Antibody variants against a winged helix DNA-binding protein

The target is a winged helix DNA-binding domain-containing protein from Actinomycetes: MGHLRPGLDGGVGDRGAAVLRGRLDEAARMSHPRHDLDPIVHTPARFSILALLAAVDRAEFRLVRDTVELSDSALSQHLTTLEKADYVTVRKTQTGRRTTTWIALTRKGRTAFTRHVEILNQIANTDPPAQRAG

Starting antibody Fv, with heavy (HC) and light (LC) chains each numbered sequentially: VH: QVQLQQSAAELARPGASVKMSCKASGYNFILFIIHWIKQRPGQGLEWIGYILAILDKTEYNQKFRDKTTLTADKSSSTAYMQLSSLTSEDSAVYYCARFYKWEEGSNYWGQGTLVTVSA VL: QAVVTQESALTTSPGETVTLTCRSSTGPVPEDFEANWVQEKPDHLFTGLIGGTTNRAPGVPARFSGSLIGDKAALTITGAQTEDEAIYFCALILQLRYVFGGGTKLTVL

Predicted starting complex, target first:
Amino acid sequence: MGHLRPGLDGGVGDRGAAVLRGRLDEAARMSHPRHDLDPIVHTPARFSILALLAAVDRAEFRLVRDTVELSDSALSQHLTTLEKADYVTVRKTQTGRRTTTWIALTRKGRTAFTRHVEILNQIANTDPPAQRAG
Amino acid sequence: QVQLQQSAAELARPGASVKMSCKASGYNFILFIIHWIKQRPGQGLEWIGYILAILDKTEYNQKFRDKTTLTADKSSSTAYMQLSSLTSEDSAVYYCARFYKWEEGSNYWGQGTLVTVSA
Amino acid sequence: QAVVTQESALTTSPGETVTLTCRSSTGPVPEDFEANWVQEKPDHLFTGLIGGTTNRAPGVPARFSGSLIGDKAALTITGAQTEDEAIYFCALILQLRYVFGGGTKLTVL
Repeated sequence: MGHLRPGLDGGVGDRGAAVLRGRLDEAARMSHPRHDLDPIVHTPARFSILALLAAVDRAEFRLVRDTVELSDSALSQHLTTLEKADYVTVRKTQTGRRTTTWIALTRKGRTAFTRHVEILNQIANTDPPAQRAG
Repeated sequence: QVQLQQSAAELARPGASVKMSCKASGYNFILFIIHWIKQRPGQGLEWIGYILAILDKTEYNQKFRDKTTLTADKSSSTAYMQLSSLTSEDSAVYYCARFYKWEEGSNYWGQGTLVTVSA
Repeated sequence: QAVVTQESALTTSPGETVTLTCRSSTGPVPEDFEANWVQEKPDHLFTGLIGGTTNRAPGVPARFSGSLIGDKAALTITGAQTEDEAIYFCALILQLRYVFGGGTKLTVL
């Protein structure tokens, strides 16, 4: 009778530790980077638009159109989507008799783009960081 | 620490071409624009153009469009500038620079590449 | 094509305030243009001072400030130091197209 140990009969400590370790492992797997990809950013056209705008302060519509190689209507549709998400602003200015449409990245848009690139890098890069520096 | 390391000085004959390099380190090279700038002795600075590697996007000052070709190698984080049909007016120091104000407000310049064109 | 004009040379003394200016040949510096100021010291040592017209780069002494004054971009050195003797270039920027001025040689006596 005195040789029975509560811990040996599957004590809460051992099973609690295994259950906790299993939850930590599952949490790590459930946090796979792809689940954090922003579907507004994750299209070829909108990613390219945002990559240009992240590199510049602002750009006129024609520069964005020609750089990303879109039609006027396709760019307008993508800008509407980005503007609704508050990732860009679209403003018109008058310079003489010309109206110029300016597109600028918002702070929210910059954060979303930067995070998207980080997530893409996590998905694509499997080697240890020290080995990649060599 | 952001660094831009430029290739060694070039000595060339008129009519030849030279290709110089600008190796970037300390940041994500493909997301930032690299500018190229010319400085002739006793003259100011001239903007040549830029490259944005992630989009393979280049822009040129019209004066240099037929003179220069800007390229990048994303895997080595290196930007290149080729000068063609060299003349004595191409003798200058050429700089690469990263101008970006959103994160740091500071500009980083390479040390320059001297090109000397002599008959 | 636009030409950016700077004073060719200015002389000041230690402790004095000096203002360098930068103007476009095509008229007033528009609010949409950004101005950059770059210091060149001997042997082609370039240091960025001011970006976005007013933003001092990290590590740049507080005596350097950028502004718009009337139709021009301006670099002001409040309390000039002997080590501020250098050539100062202005650039006006629109959509990452740069137009540099000829540079101002600042002498500090």

All structures and binding effects here are predictions from computed models, not measurements.

1. Problem: What follows from HC p.Leu52Ala + HC p.Leu55Phe + LC p.Leu94Tyr? Solution: Predicted affinity falls steeply, and the parent sequence stays. In the parent's CDR-H2, HC Leu52 packs against target Leu52 and Ala55, and HC Leu55 against target Ser48 and Leu52; LC Leu94 makes no lasting contact. The variant has no reliable pose. Shrinking one leucine and enlarging the other may spoil the fit against this helical surface.

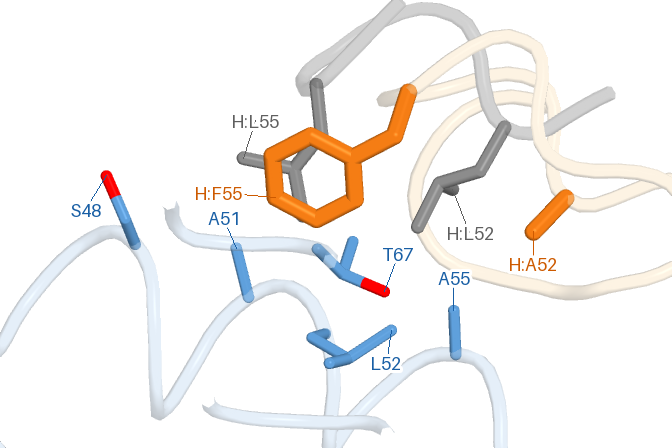
HC p.Leu55Phe + HC p.Leu52Ala near target Ser48, Leu52 and Ala55, with old side chains gray, new ones orange and target residues blue. Dashes in these pictures mark polar contacts in a single prediction; some don't hold up in repeat predictions, and the text doesn't count them.

2. Problem: How does HC p.Leu31Ala + HC p.Leu52Val + HC p.Leu55Phe fare? Solution: It is a far poorer predicted binder and is dropped. Both CDR-H2 leucines change again, and alanine shortens the CDR-H1 side chain that rests on target Phe113 and Val117. Disrupted hydrophobic packing is plausible, but no dependable pose emerges to show it.

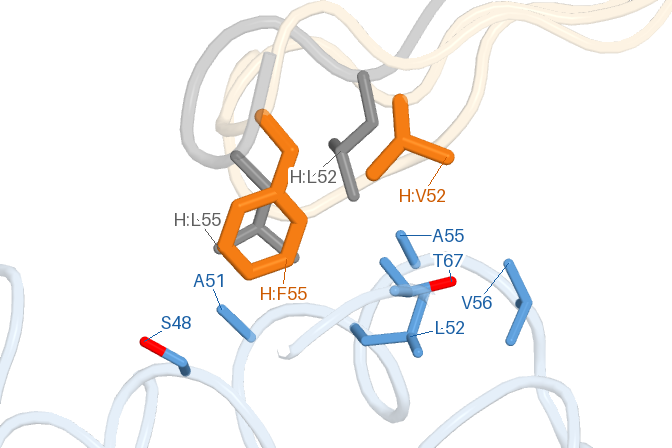
HC p.Leu55Phe + HC p.Leu52Val near target Ser48, Leu52 and Ala55.

3. Problem: What does HC p.Ile33Leu + HC p.Lys101Arg + HC p.Trp102Pro do? Solution: Predicted binding is improved, and this becomes the parent sequence. The pose shifts, and HC Leu33 only grazes target Ala55, where isoleucine packed. In CDR-H3, HC Pro102 packs on target Asp57, replacing tryptophan's hydrogen bond to it and packing on target Arg110. HC Arg101 lacks lysine's salt bridge to Asp57 and lies near the like-charged Arg110, while LC Gln95 gains packing on target Glu60. These contacts do not readily explain the gain, though proline may usefully stiffen the loop.

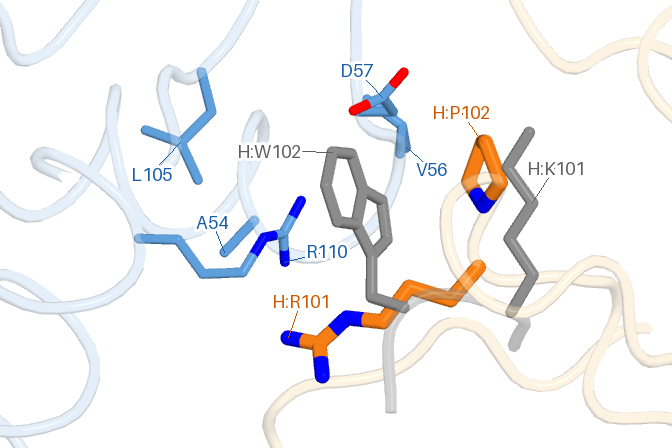
HC p.Lys101Arg + HC p.Trp102Pro near target Val56, Asp57 and Arg110.

4. Problem: What is the effect of LC p.Leu94Ile? Solution: Predicted binding is essentially unchanged, so the parent sequence is kept. Neither isomer holds a steady target contact from this CDR-L3 position, which probably explains the tolerance. Elsewhere, HC Leu31 picks up packing on target Val117.

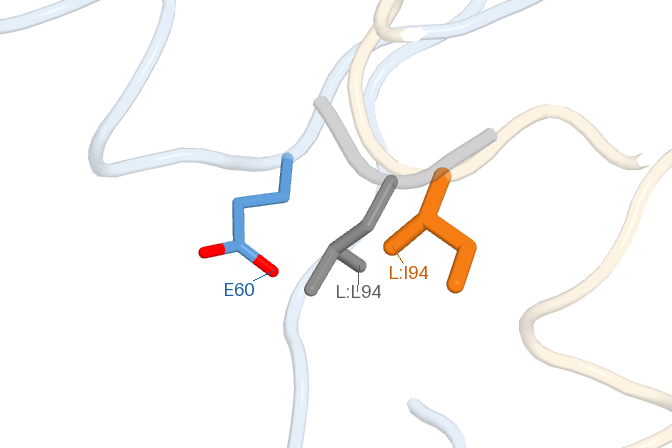
LC p.Leu94Ile with target Glu60.

5. Problem: How does HC p.Phe32His + HC p.Leu52Ile + LC p.Asp32Asn compare with the parent sequence? Solution: The calculation disfavors it, and it is set aside. HC Ile52 only brushes target Leu52 and Ala55, perhaps because branching near the backbone changes its reach. HC His32 newly skims target Ala55, and LC Asn32 in CDR-L1 keeps, of aspartate's faint contacts, only target Thr95. A new salt bridge from HC Lys57 to target Glu69 does not compensate.

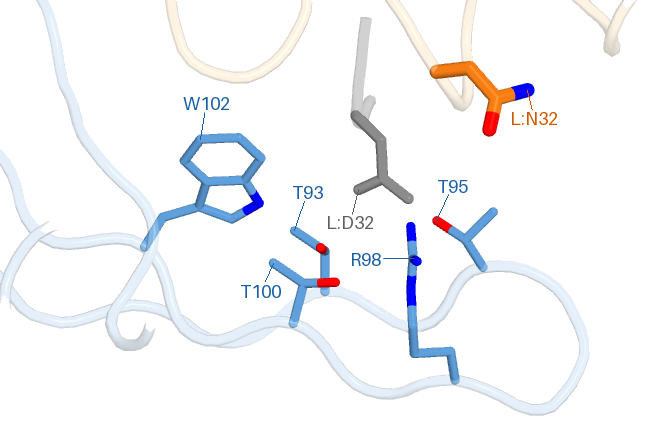
LC p.Asp32Asn near target Thr93, Thr95, Thr100 and Trp102.

6. Problem: What happens with HC p.Phe32Trp + HC p.Leu52Thr + LC p.Asp32Glu? Solution: Predicted affinity falls sharply, and the parent sequence stands. The small, polar HC Thr52 loses leucine's packing altogether, while HC Trp32 and LC Glu32 merely graze target Ala55 and Thr95, respectively. The HC Lys57 bridge to target Glu69 appears again. Lost hydrophobic contact is a likely cause, though it is not isolated.

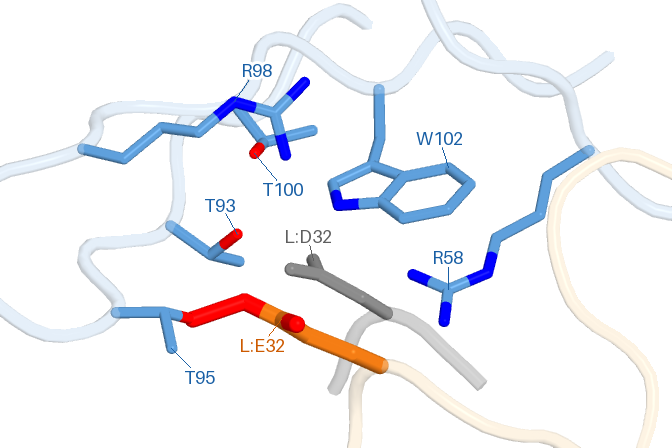
LC p.Asp32Glu near target Arg58, Thr95 and Arg98.

7. Problem: What comes of HC p.Ile34Leu + HC p.Asn107Ser + LC p.Gln95Arg? Solution: This is a better predicted binder and the new parent sequence. In CDR-L3, arginine turns glutamine's hydrogen bond with target Glu60 into a salt bridge, despite the nearby positive charge of target Arg98. HC Arg101 gains a salt bridge to target Asp57 and a hydrogen bond to the target Val56 backbone, while HC Pro102 loses its packing on Asp57. Charge pairing may drive the gain, but HC positions 34 and 107, which stay off the target, could contribute indirectly.

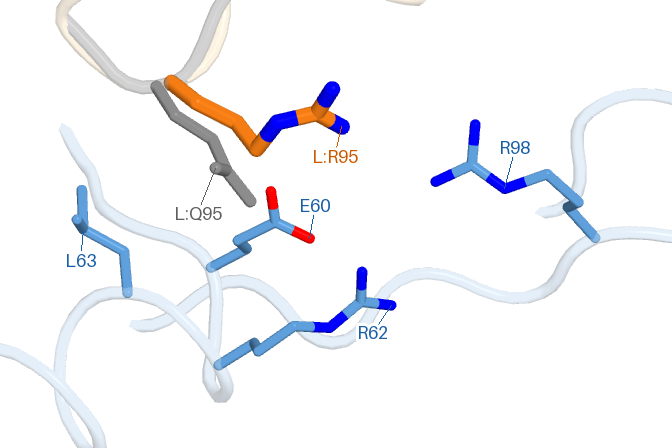
LC p.Gln95Arg near target Glu60 and Arg98.

8. Problem: Where does HC p.Leu52Asn + HC p.Glu59Leu + LC p.Arg95Pro lead? Solution: Predicted binding is greatly reduced, and the variant is dropped. Asparagine puts a polar amide where leucine meets target Leu52 and Ala55, and proline cannot form the salt bridge to target Glu60. HC Glu59 has no steady contact to lose. Without a trustworthy pose, these explanations remain inferences.

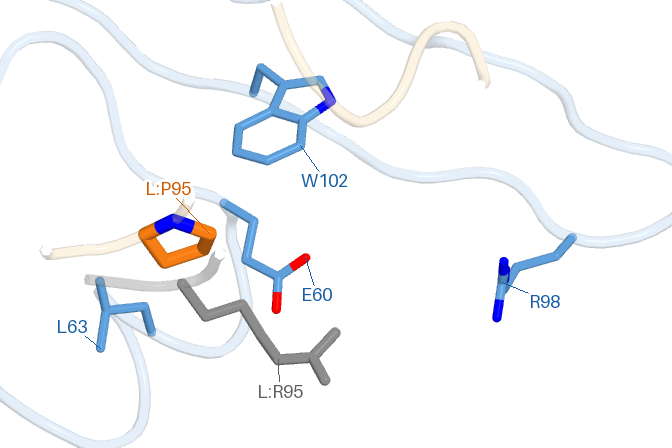
LC p.Arg95Pro near target Glu60, Leu63 and Arg98.

9. Problem: How is HC p.Leu31Phe + HC p.Leu52Glu + LC p.Leu96Ile predicted to bind? Solution: The calculation strongly disfavors it, leaving the parent sequence in place. Each replacement removes a packing leucine, including LC Leu96, which lies on target Val56 and Leu63. Burying glutamate against target Leu52 and Ala55 would probably be costly, but the pose is too uncertain to assign blame.

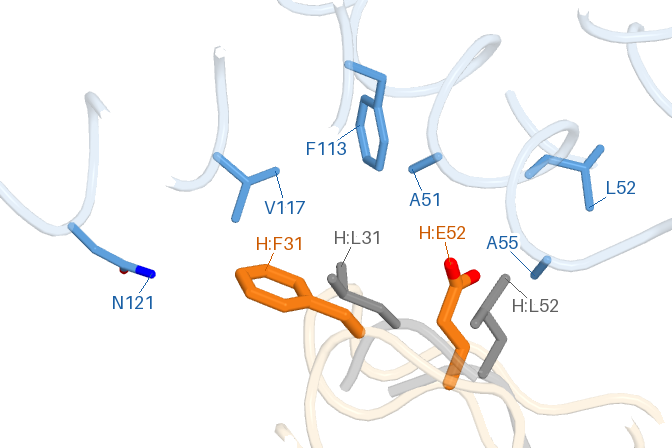
HC p.Leu31Phe + HC p.Leu52Glu overlaid on the parent's pose, near target Leu52, Ala55, Phe113 and Val117.

10. Problem: What is the effect of HC p.Tyr100Pro? Solution: Predicted affinity rises, and the variant becomes the parent sequence. Neither residue steadily contacts the target, so proline may act by shaping CDR-H3. Its neighbors HC Arg101 and HC Pro102 gain packing on target Asp57, and HC Leu33 on target Val56. The gain comes even though HC Arg101 gives up hydrogen bonds to the target backbone and HC Lys57 leaves target Leu52.

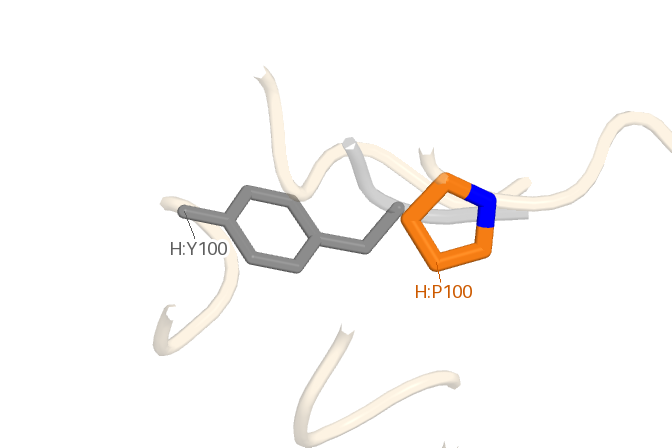
HC p.Tyr100Pro, with no target residue close enough to be drawn.

11. Problem: How does HC p.Leu31Tyr + HC p.Glu103Asn + HC p.Glu104Tyr fare? Solution: It is a much poorer predicted binder and is not kept. HC Tyr31 adds target Val117 to leucine's contact with Phe113, and HC Tyr104 packs on target Arg110, whereas glutamate only skimmed Asp57. Neutral HC Asn103 keeps the backbone hydrogen bond to target Asp57 but loses the salt bridge to target Arg58, and HC Arg101 leaves target Val56. Those losses may outweigh the aromatic packing.

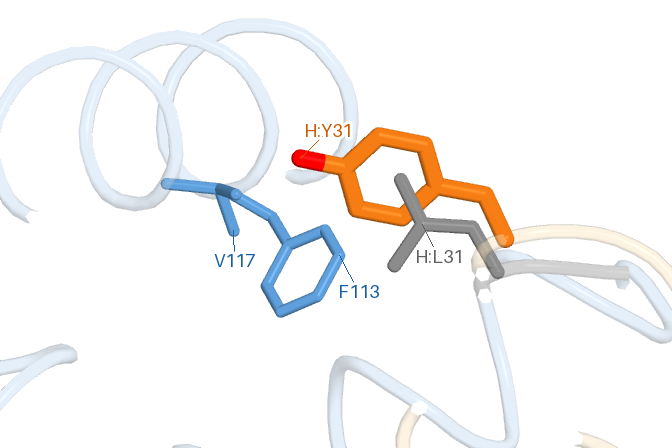
HC p.Leu31Tyr near target Phe113 and Val117.

12. Problem: What does LC p.Leu96Thr do? Solution: Predicted binding is reduced, so the parent sequence stays. The shorter, more polar side chain still packs on target Val56 but no longer reaches target Leu63. The pose shifts, LC Asp32 pairs with target Arg58, and HC Arg101 loses its packing on target Ala55, Val56 and Asp57. Leucine's fit here may help seat the heavy chain too.

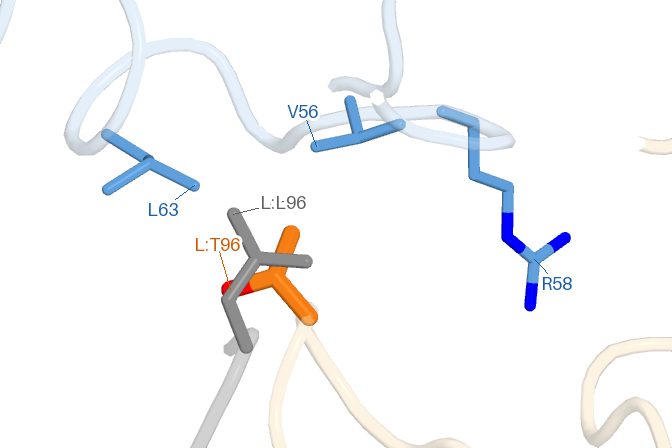
LC p.Leu96Thr near target Val56, Arg58 and Leu63.

13. Problem: What follows from HC p.Leu31Glu + HC p.Arg101Asn + HC p.Pro102Ser? Solution: Predicted affinity falls a long way, and the variant is discarded. No credible pose is found. Glutamate brings charge to the site facing target Phe113, asparagine cannot form a salt bridge with target Asp57, and serine replaces the rigid ring that lies on target Asp57 and Arg58. Any of these could contribute.

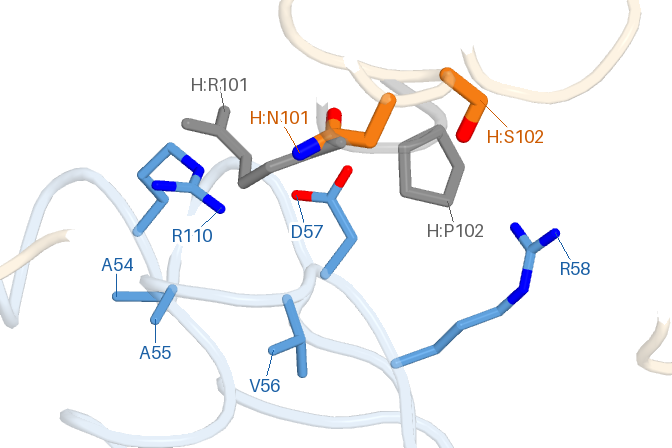
HC p.Arg101Asn + HC p.Pro102Ser overlaid on the parent's pose, near target Val56, Asp57 and Arg58.

14. Problem: What happens with HC p.Leu31Ile + HC p.Glu103Gln + LC p.Arg95Ser? Solution: The variant is heavily disfavored by the calculation, and the parent sequence remains. HC Ile31 packs on target Val117 as well as Phe113, but the neutral HC Gln103 and LC Ser95 forfeit the salt bridges to target Arg58 and Glu60. In the shifted pose, HC Arg101 also loses its bridge to target Asp57. The missing charge pairs are the likeliest explanation.

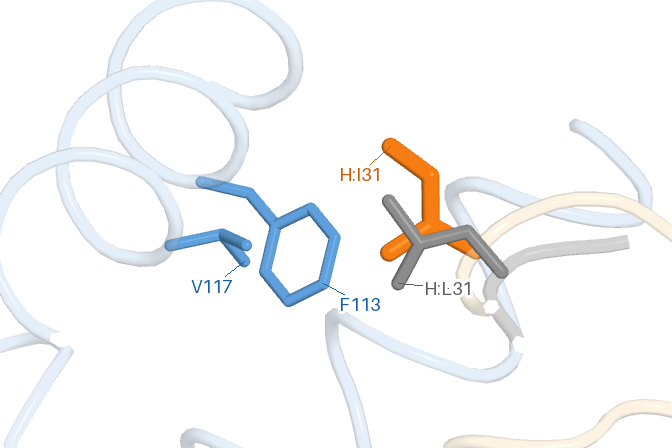
HC p.Leu31Ile near target Phe113 and Val117.

15. Problem: What comes of HC p.Leu55Ile + LC p.Glu34Ile + LC p.Leu96Asn? Solution: Predicted binding is much reduced, and none of the replacements is kept. HC Ile55 holds target Ser48 and Leu52, but both it and HC Ile54 lose target Ala51. LC Ile34 trades the salt bridge with target Arg58 for packing on target Asp57. LC Asn96 hydrogen-bonds to the Arg58 backbone, yet sets a polar group against target Val56 and Leu63, a probable mismatch.

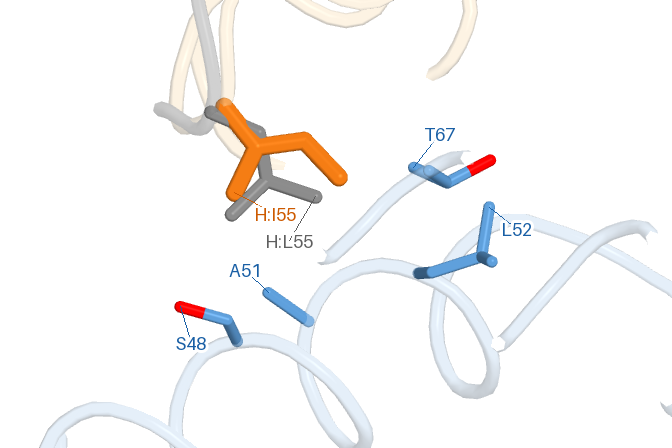
HC p.Leu55Ile near target Ser48, Ala51 and Leu52.

16. Problem: How does LC p.Leu96Met compare with the parent sequence? Solution: It is a far poorer predicted binder and is dropped. Methionine keeps target Val56 and Leu63 and also reaches target Leu52. However, the pose shifts, and HC Arg101 loses its packing on Val56 and target Asp57, along with the salt bridge. Hydrophobicity alone seems insufficient here; leucine's shape appears to matter.

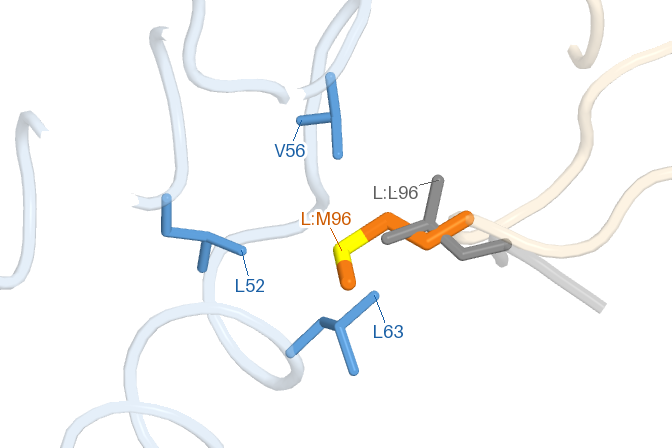
LC p.Leu96Met near target Leu52, Val56 and Leu63.

17. Problem: What does HC p.Glu104Asp + LC p.Glu34Ala + LC p.Leu96Tyr do? Solution: Predicted affinity falls, and the parent sequence is retained. LC Tyr96 leaves target Val56, packs on target Ala59, Glu60, Leu63 and Trp102, and hydrogen-bonds to the Glu60 backbone. LC Ala34 loses the bridge to target Arg58, and HC Asp104 the faint contact with target Asp57. The pose shifts and HC Arg101 again loses its packing, which tyrosine's broader contact apparently cannot offset.

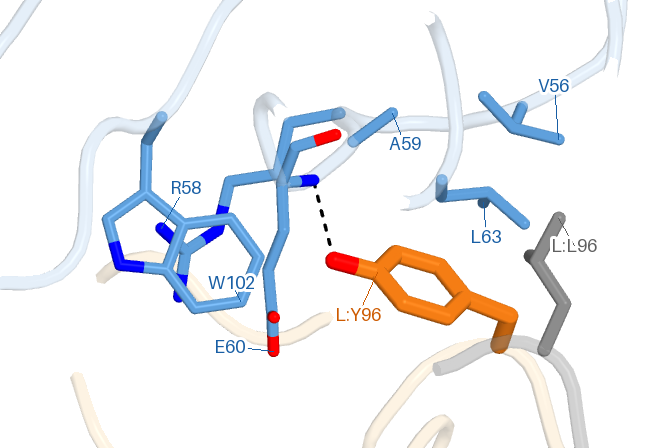
LC p.Leu96Tyr near target Val56, Glu60, Leu63 and Trp102.

The best design is variant 10, a far better predicted binder than the start, with a confidently modeled interface. It carries HC p.Ile33Leu + HC p.Ile34Leu + HC p.Tyr100Pro + HC p.Lys101Arg + HC p.Trp102Pro + HC p.Asn107Ser + LC p.Gln95Arg.

Its sequence is: VH: QVQLQQSAAELARPGASVKMSCKASGYNFILFLLHWIKQRPGQGLEWIGYILAILDKTEYNQKFRDKTTLTADKSSSTAYMQLSSLTSEDSAVYYCARFPRPEEGSSYWGQGTLVTVSA VL: QAVVTQESALTTSPGETVTLTCRSSTGPVPEDFEANWVQEKPDHLFTGLIGGTTNRAPGVPARFSGSLIGDKAALTITGAQTEDEAIYFCALILRLRYVFGGGTKLTVL

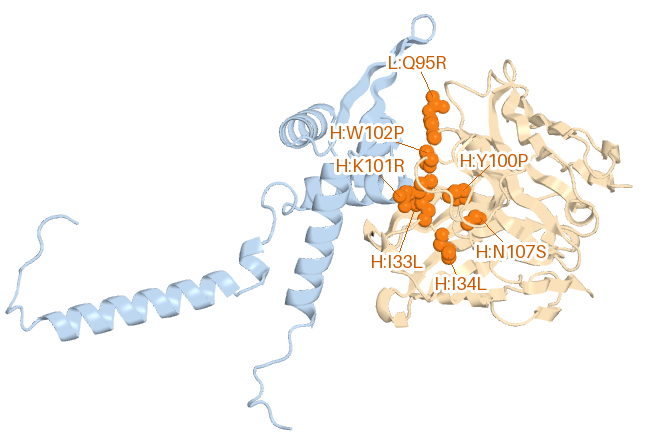
The whole final complex, with the target pale blue, the binder pale orange and side chains that differ from the start as orange spheres.

Against this target, the predictions favor closely fitting aliphatic side chains on the helices. HC Leu33, Leu52, Ile54 and Leu55 cover the surface running from target Phe47 to Val56, HC Leu31 meets target Phe113, and LC Leu96 lies on target Val56 and Leu63. The clearest evidence is for LC Leu96, where threonine and methionine each lower predicted affinity alone. Every variant that replaces HC Leu31, Leu52 or Leu55 is also disfavored, though always alongside other replacements.

Beside this patch, the predictions favor complementary charges: HC Arg101 for target Asp57, HC Glu103 and LC Glu34 for target Arg58, and LC Arg95 for target Glu60. They also favor proline at HC position 100 and are compatible with another at 102, perhaps because a stiffer CDR-H3 holds its charges in place. They argue against neutralizing these pairs, putting polar groups in place of the packing leucines, or gaining extra contact at the cost of pulling HC Arg101 away from target Val56 and Asp57.